The target was the endolytic transglycosylase MltG from Peribacillus faecalis.

Target sequence: MGYELVEKESTNKEAINQETTPKKEETQTITPSESETYQFQIPTGMGSDDISRLLFENNIIEDADQFEIYLKDHDLAKKIQIGTYQLHKGMTFEEISDTITK

Starting minibinder: SIIEEIARRLSIYIAKDTDKAYNQAYGEMEKLERIIEAGEDREELERYAEEITRALYRIIEAGYEQESRMARRLIRLIARALA

Predicted structure:
């Protein structure tokens, strides 16, 4: 069981040019130290299936169908609020649903 | 008319009975709120008020929190506008 996982010390400085003008979503080009934070919007006309698919497409969850089932099994689909939320990769279904149902 | 279309779409969305449909109904309720607050189309509102109010009660019975709050507010707004 080799451990080359410590290579982070060997390459801690790749000269990175700053181009913040084409600010795109998932990349926060300014090397932030926090986890990947995603601003997730729930507008009108979005159902639990749409929400689950978008979370999957943004790598917040690994299975859109399982999240939709989770929402319905816990009666949470009826409590979803329109709004904008800050989500992180690795959140559990409970954490995500707590955030979007307030 | 816009109010006639809102009444029609609310009926369609309630019949679908999905969480997406109720979120869509929320959008129609927002449109209706703006029309009532602007004082426009009072005759059309009166014409469709019974149908719309019935739909709003069915939205409340469906148990969706945000939609139910809007539906209750609209029932009061319609009643005041037509009083």
């Amino acid at each position: 069981m080799g451990y080359e996982l410590v290579e982070k010390e060997s390459t801690n400085k790749e000269a990175i040019n700053q181009e913040t003008t084409p600010k795109k979503e998932e990349t926060q080009t300014i090397t932030p130290s926090e986890s990947e934070t995603y601003q997730f919007q729930i507008p009108t006309g979005m159902g639990s299936d749409d929400i689950s698919r978008l979370l999957f497409e943004n790598n917040i969850i690994e299975d859109a169908d399982q999240f939709e089932i989770y929402l319905k099994d816990h009666d949470l689909a009826k409590k979803i609020q329109i709004g904008t939320y800050q989500l992180h990769k690795g959140m559990t279904f409970e954490e995500i649903s707590d955030t979007i149902t307030k | 008319s816009i109010i006639e279309e809102i009444a029609r779409r609310l009926s369609i969305y309630i019949a679908k009975d999905t969480d997406k449909a109720y979120n869509q109904a929320y959008g129609e309720m927002e449109k209706l709120e703006r029309i009532i607050e602007a004082g426009e189309d009072r005759e059309e509102l009166e014409r469709y008020a019974e149908e719309i109010t019935r739909a709003l009660y069915r939205i409340i019975e469906a148990g969706y929190e945000q939609e139910s709050r809007m539906a209750r507010r609209l029932i009061r707004l319609i009643a005041r506008a037509l009083a």

All structures and binding effects described here came from computational prediction, not from laboratory experiments.

## Mutant 1: D19T/R69F

The starting design served as the first template. Its D19, in helix 2, lay against target G47 and hydrogen-bonded to S48, backbone included, while R69, in helix 4, hydrogen-bonded to target Q81. The D19T/R69F form was predicted to grip the target less tightly. It could not be placed reliably, so the loss of either residue's polar contacts might have been responsible.

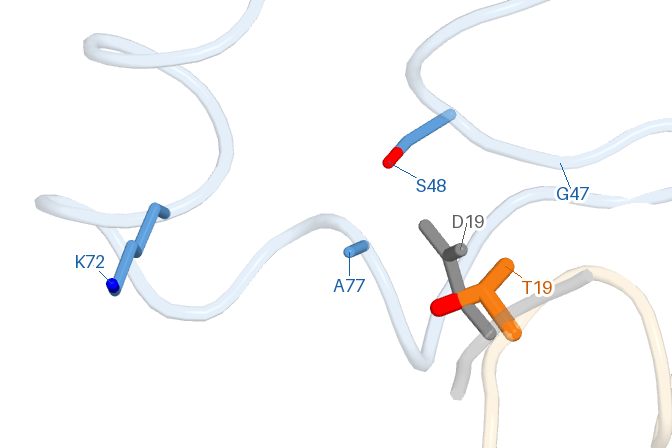
D19T beside target G47, S48, K72 and A77, with the old side chain gray, the new one orange and the target's residues blue. In every panel, a dashed line is a polar contact in that particular model; the discussion ignores those that don't recur across predictions.

## Mutant 2: D19Q/Y26L

D19 was changed together with Y26, a helix 2 residue resting on target I82. Grafting D19Q/Y26L onto the template left its predicted grip about the same. Q19 kept the bond to the S48 backbone and touched target G47, S48 and A77, while L26 reached T44 as well as I82. Binder N23 lost its bond to G45 and its packing with M46, so gains and losses may have cancelled.

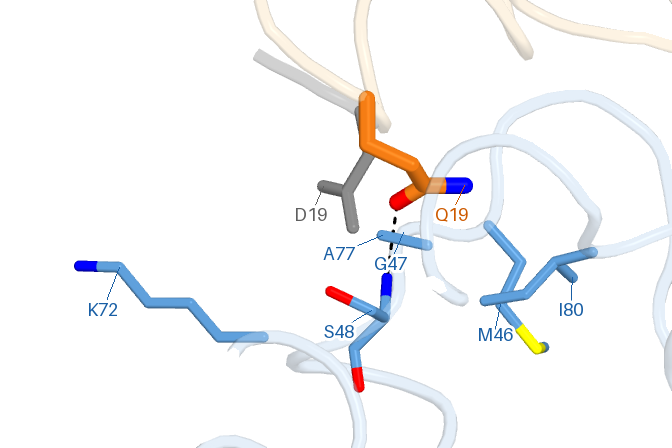
D19Q with target M46, G47, S48, K72, A77 and I80.

## Mutant 3: Y26F

This substitution removed only the hydroxyl from the ring lying on target I82. Judged against the template, Y26F conferred essentially no change in modelled binding. F26 still met I82, suggesting that the position supplied nonpolar surface and had little use for the hydroxyl.

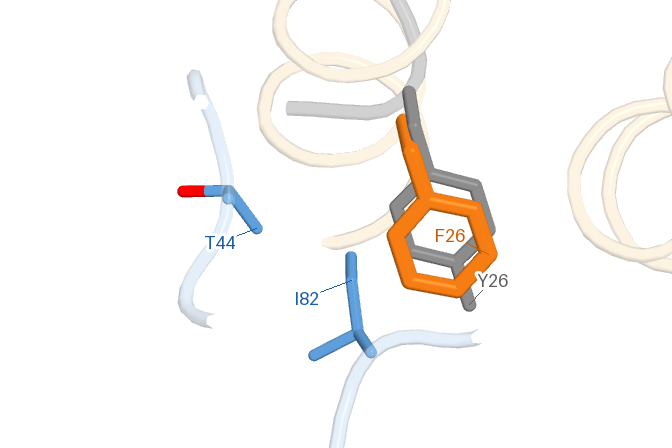
Y26F with target T44 and I82.

## Mutant 4: E65H

Binder E65, in helix 4, formed a backbone-to-backbone hydrogen bond with target K78 and leaned on K79. The E65H variant was predicted to be a much stronger binder, and it became the template. H65 kept those interactions and added a hydrogen bond to the backbone of K102, the last residue of the target chain. That bond probably contributed to the gain, which came despite the removal of a negative charge near lysines.

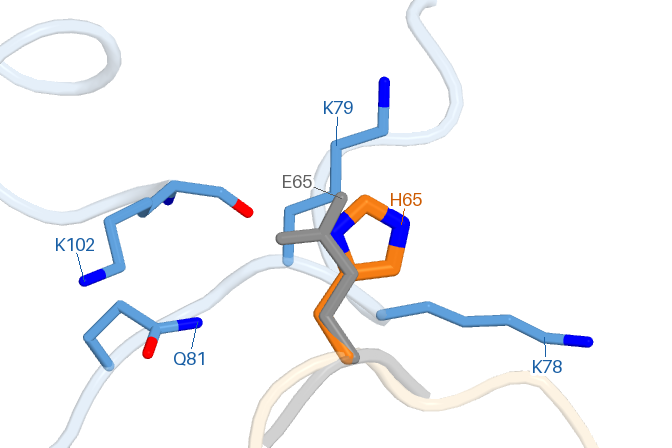
E65H with target K78, K79, Q81 and K102.

## Mutant 5: S11V/Q66A

Binder S11, in helix 1, had no lasting target contact, whereas Q66, in helix 4, lay along target Q81 and I82 and hydrogen-bonded to the I82 backbone. S11V/Q66A was predicted to reduce affinity sharply. V11 remained out of contact, and A66 only grazed I80 and Q81. New contacts from binder N23 to G45 and Y26 to T44 did not compensate. Losing the glutamine's reach and amide was the likelier cause, although S11V was not tested separately.

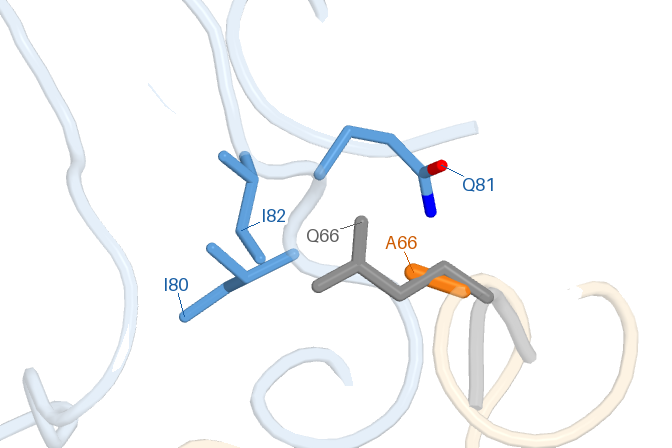
Q66A with target I80, Q81 and I82.

## Mutant 6: A62Y/Y64R

Binder A62, in helix 3, hydrogen-bonded through its backbone to target K78, and Y64, in the following loop, rested against the same lysine. Following A62Y/Y64R, the target was expected to be bound far worse than by the template. No dependable complex emerged. Either added bulk at position 62 or positive charge at 64 could have disturbed the fit around K78.

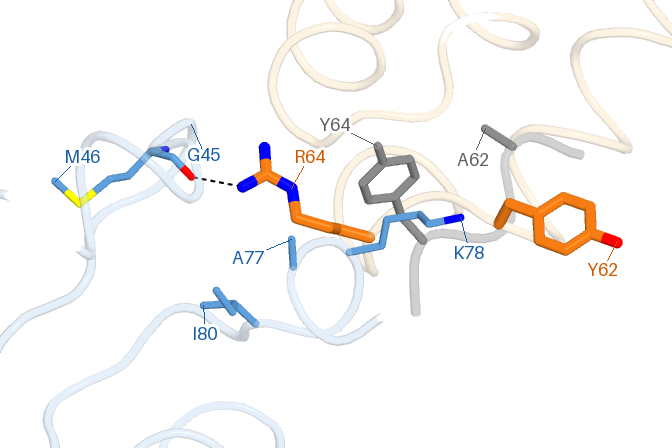
A62Y and Y64R with target G45, M46, A77, K78 and I80.

## Mutant 7: Y64R

Here the tyrosine against target K78 was replaced on its own. The Y64R form was predicted to grip the target far less tightly. Its position on the target was again uncertain, so this substitution sufficed for a large loss without A62Y. A ring can lie along the hydrocarbon stem of lysine, and arginine probably gave up that fit while bringing like charges together.

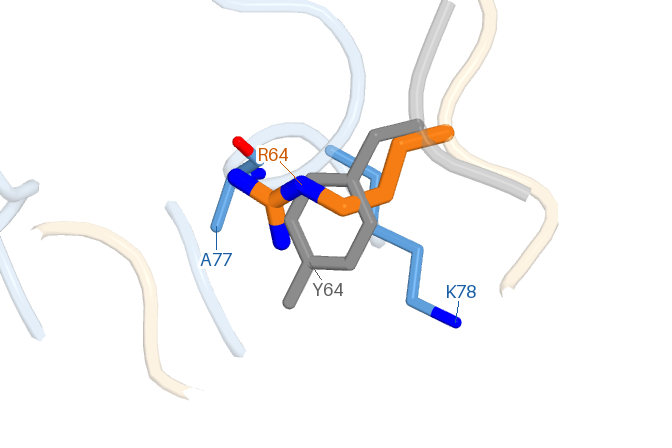
Y64R, laid onto the template's pose, with target A77 and K78.

## Mutant 8: K20H/Q66Y

Binder K20, in helix 2, lay over target G45 and G47 and formed a salt bridge with D50, while Q66 held the I82 backbone. Grafting K20H/Q66Y onto the template greatly loosened its predicted grip. The model found no convincing binding mode. Histidine, shorter and mostly neutral, would be a poor partner for D50, and tyrosine lacks glutamine's amide, so either could have contributed.

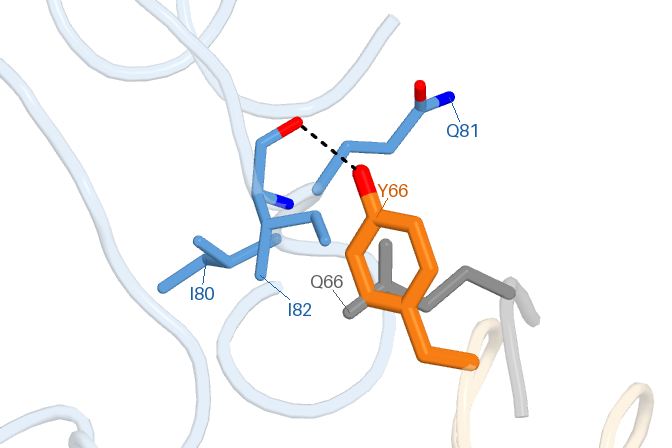
Q66Y with target I80, Q81 and I82.

## Mutant 9: Q66D

The glutamine beside target Q81 and I82 was exchanged for a shorter, acidic residue. Judged against the template, Q66D conferred greatly diminished binding in the model. No reliable placement was obtained. Aspartate has less reach and no side-chain hydrogen-bond donor, so it probably could not reproduce the bond to the I82 backbone.

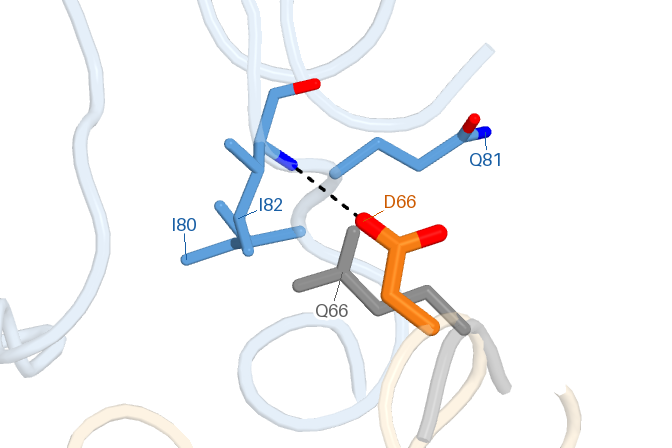
Q66D with target I80, Q81 and I82.

## Mutant 10: D19Q/K20Y

These neighboring binder residues engaged target S48 and D50, respectively. The D19Q/K20Y variant was computed to be a much weaker binder than the template. Its contacts could not be assigned with confidence. D19Q had been tolerated alongside Y26L on the earlier template, so suspicion fell mainly on K20Y, which removed the charge needed for the salt bridge.

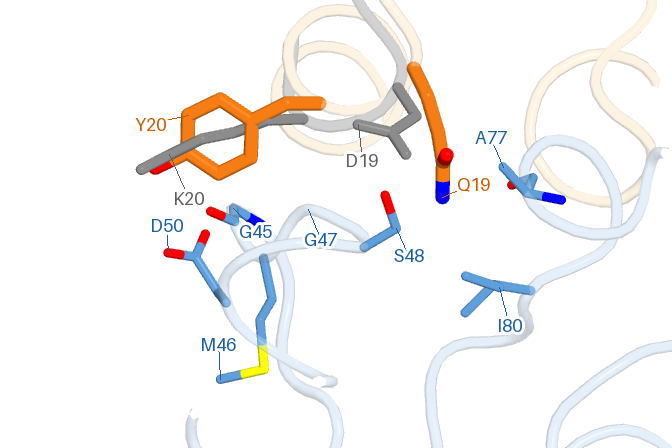
D19Q and K20Y, laid onto the template's pose, with target G45, M46, G47, S48, D50, A77 and I80.

## Mutant 11: Y64F/Q66Y

Binder Y64 lay against target K78, and Q66 against Q81 and I82. Compared with the template, Y64F/Q66Y was predicted to reduce affinity greatly. The complex was poorly defined, as with the previous Q66Y mutant. Loss of the glutamine might have explained the result, leaving the value of the Y64 hydroxyl unknown.

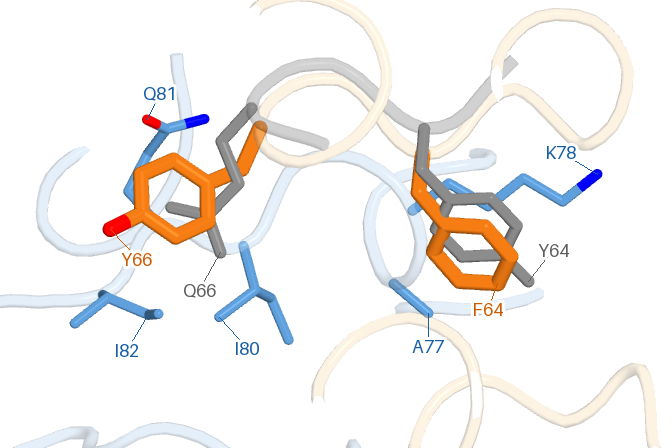
Y64F and Q66Y with target A77, K78, I80, Q81 and I82.

## Mutant 12: Y64Q

This substitution put a neutral, flexible amide in place of the ring on target K78. Following Y64Q, the target was expected to be bound far worse. The binder had no well-supported position. Because an uncharged replacement also fared badly, repulsion was unlikely to be the whole explanation for Y64R, and the tyrosine's shape appeared to matter.

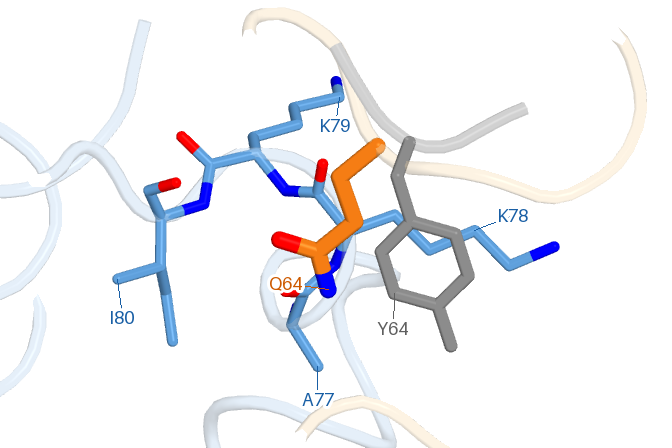
Y64Q, laid onto the template's pose, with target A77, K78, K79 and I80.

## Mutant 13: D19E/E30W

Binder D19 hydrogen-bonded to target S48, while E30, farther along helix 2, only brushed T44. The D19E/E30W form was predicted to grip the target much less tightly. No trustworthy arrangement was found. Glutamate might have misplaced the carboxylate, but the similarly long glutamine had been tolerated in mutant 2, and the bulky tryptophan was also a plausible cause.

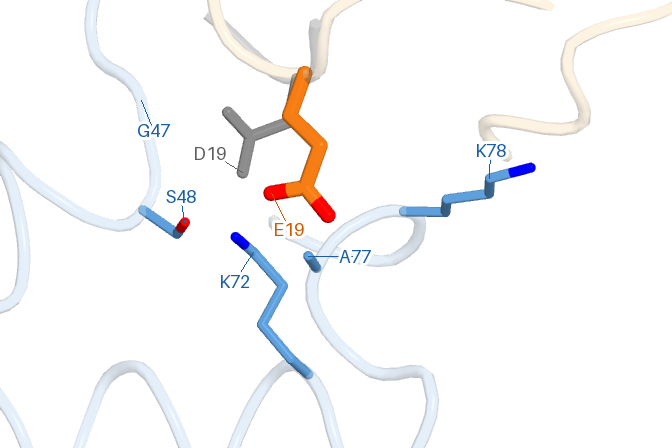
D19E, laid onto the template's pose, with target G47, S48, K72, A77 and K78.

## Mutant 14: N23T/Q24T

In helix 2, binder N23 hydrogen-bonded to the backbones of target P43, G45 and M46 and touched T44 and I82, while Q24 rested on G45. Grafting N23T/Q24T onto the template left its modelled grip about unchanged. T23 retained only the G45 bond and packing with G45 and M46, T24 scarcely reached G45, and binder K20 lost contact with G47. The thinner contacts did not explain this tolerance, but the full asparagine network seemed dispensable.

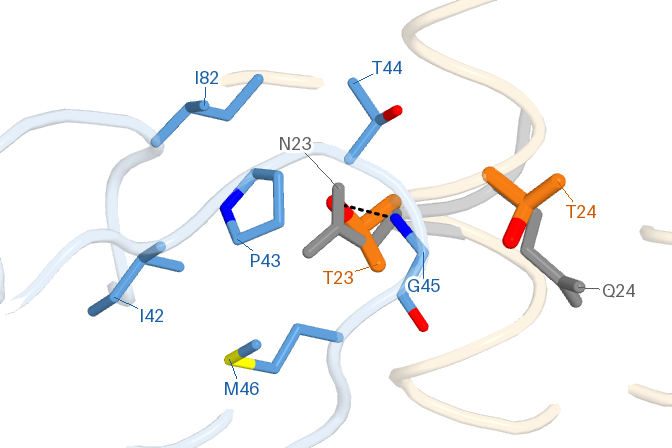
N23T and Q24T with target I42, P43, T44, G45, M46 and I82.

## Mutant 15: K16E/Q24S

Binder K16, in helix 1, made no persistent target contact, and Q24 lay on target G45. Judged against the template, K16E/Q24S conferred improved binding in the model, and both substitutions were carried forward. E16 stayed out of contact and S24 only skimmed G45, so no new interaction accounted for the gain. Altered charge or reduced bulk might have helped, but neither substitution was isolated.

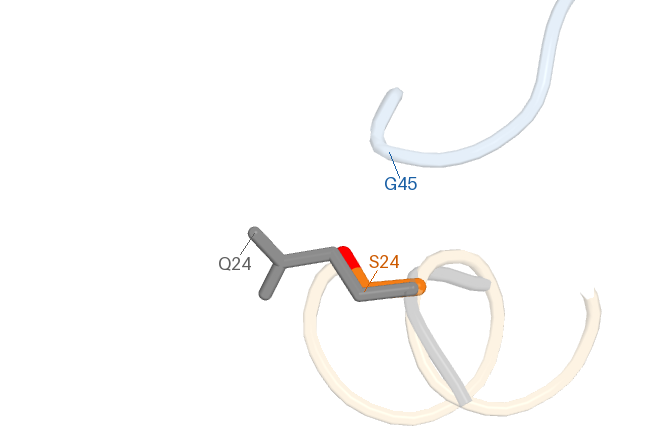
Q24S with target G45.

## Mutant 16: A21S/A79E

Neither binder A21, in helix 2, nor binder A79, in helix 4, touched the target consistently. The A21S/A79E variant was predicted to be a stronger binder, and it became the template. Both new residues also lacked steady target contacts. Any benefit was presumably indirect, perhaps through the binder's fold or overall charge, and could not be assigned to either alone.

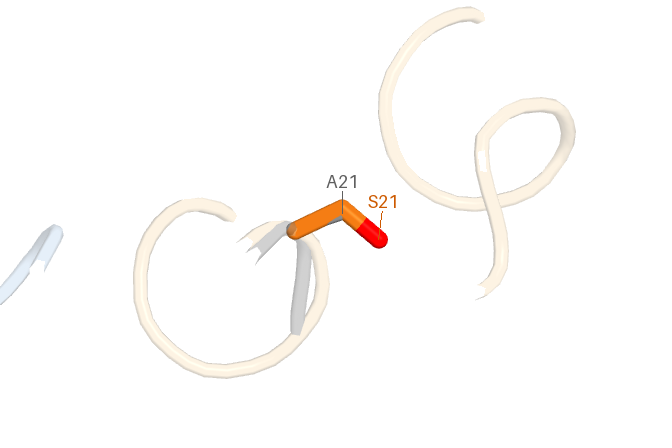
A21S, with no target residue close enough to be drawn.

## Mutant 17: K20R/Y64W

Binder K20 spanned target G45, M46 and G47 and paired with D50, while Y64 rested on K78. Compared with the template, K20R/Y64W was predicted to reduce affinity markedly. R20 left G45 but formed salt bridges with both D49 and D50, and W64 touched A77 as well as K78. Binder D19, however, lost contact with A77 and sat close to the like-charged target D49. The larger side chains may have shifted the binder unfavorably, although their effects could not be separated.

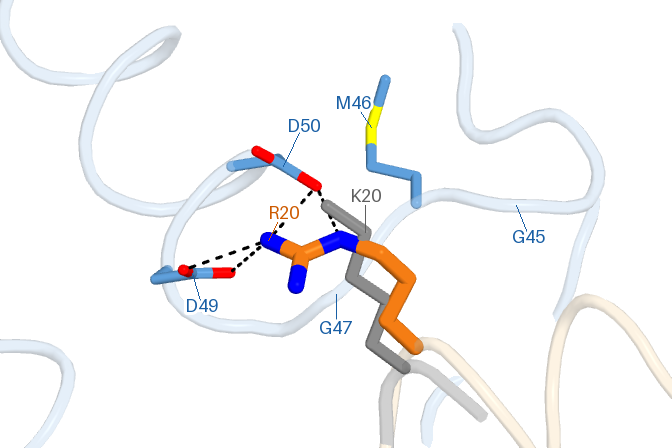
K20R with target G45, M46, G47, D49 and D50.

## The final design

The best design was mutant 16, which carried K16E/A21S/Q24S/E65H/A79E. It was predicted to bind far better than the starting design, with a confidently modelled interface.

Final sequence: SIIEEIARRLSIYIAEDTDKSYNSAYGEMEKLERIIEAGEDREELERYAEEITRALYRIIEAGYHQESRMARRLIRLIERALA

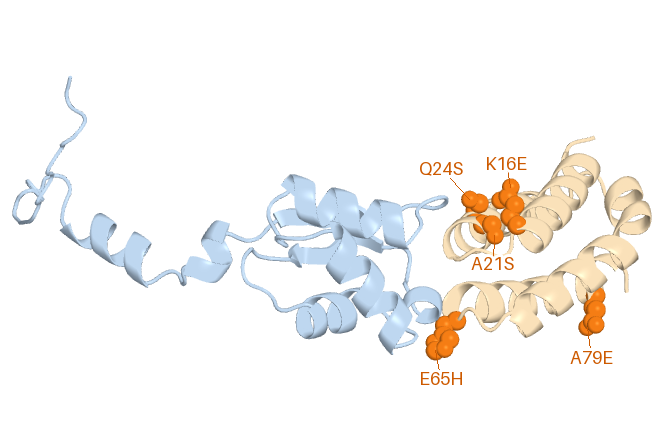
The final complex, with the target pale blue, the binder pale orange and side chains that differ from the start as orange spheres.

## What the target favored

The predictions favored a binder that held two neighboring regions. Along target T44 to D50, helix 2 supplied an aspartate at position 19 for S48, a lysine at 20 for D50 and a small polar residue at 23 for the loop backbone. Position 26 needed only a nonpolar surface against target I82, with tyrosine, phenylalanine or, alongside D19Q, leucine all serving.

Around target K78 to I82, the predictions favored the backbone bonds from binder positions 62 and 65 to K78, tyrosine at 64 against that lysine, and glutamine at 66 for the I82 backbone. R69 bonded to target Q81, though its importance was never isolated. Histidine at 65, reaching target K102, gave the clearest single gain.

The changes to avoid were replacements of Y64, Q66 or K20, since every mutant containing one was predicted to bind far worse, although only Y64R, Y64Q and Q66D were tested alone. Placing D19 near target D49 also looked unfavorable. Small side chains at 21 and 24 and glutamates at 16 and 79 accompanied further predicted gains without adding contacts.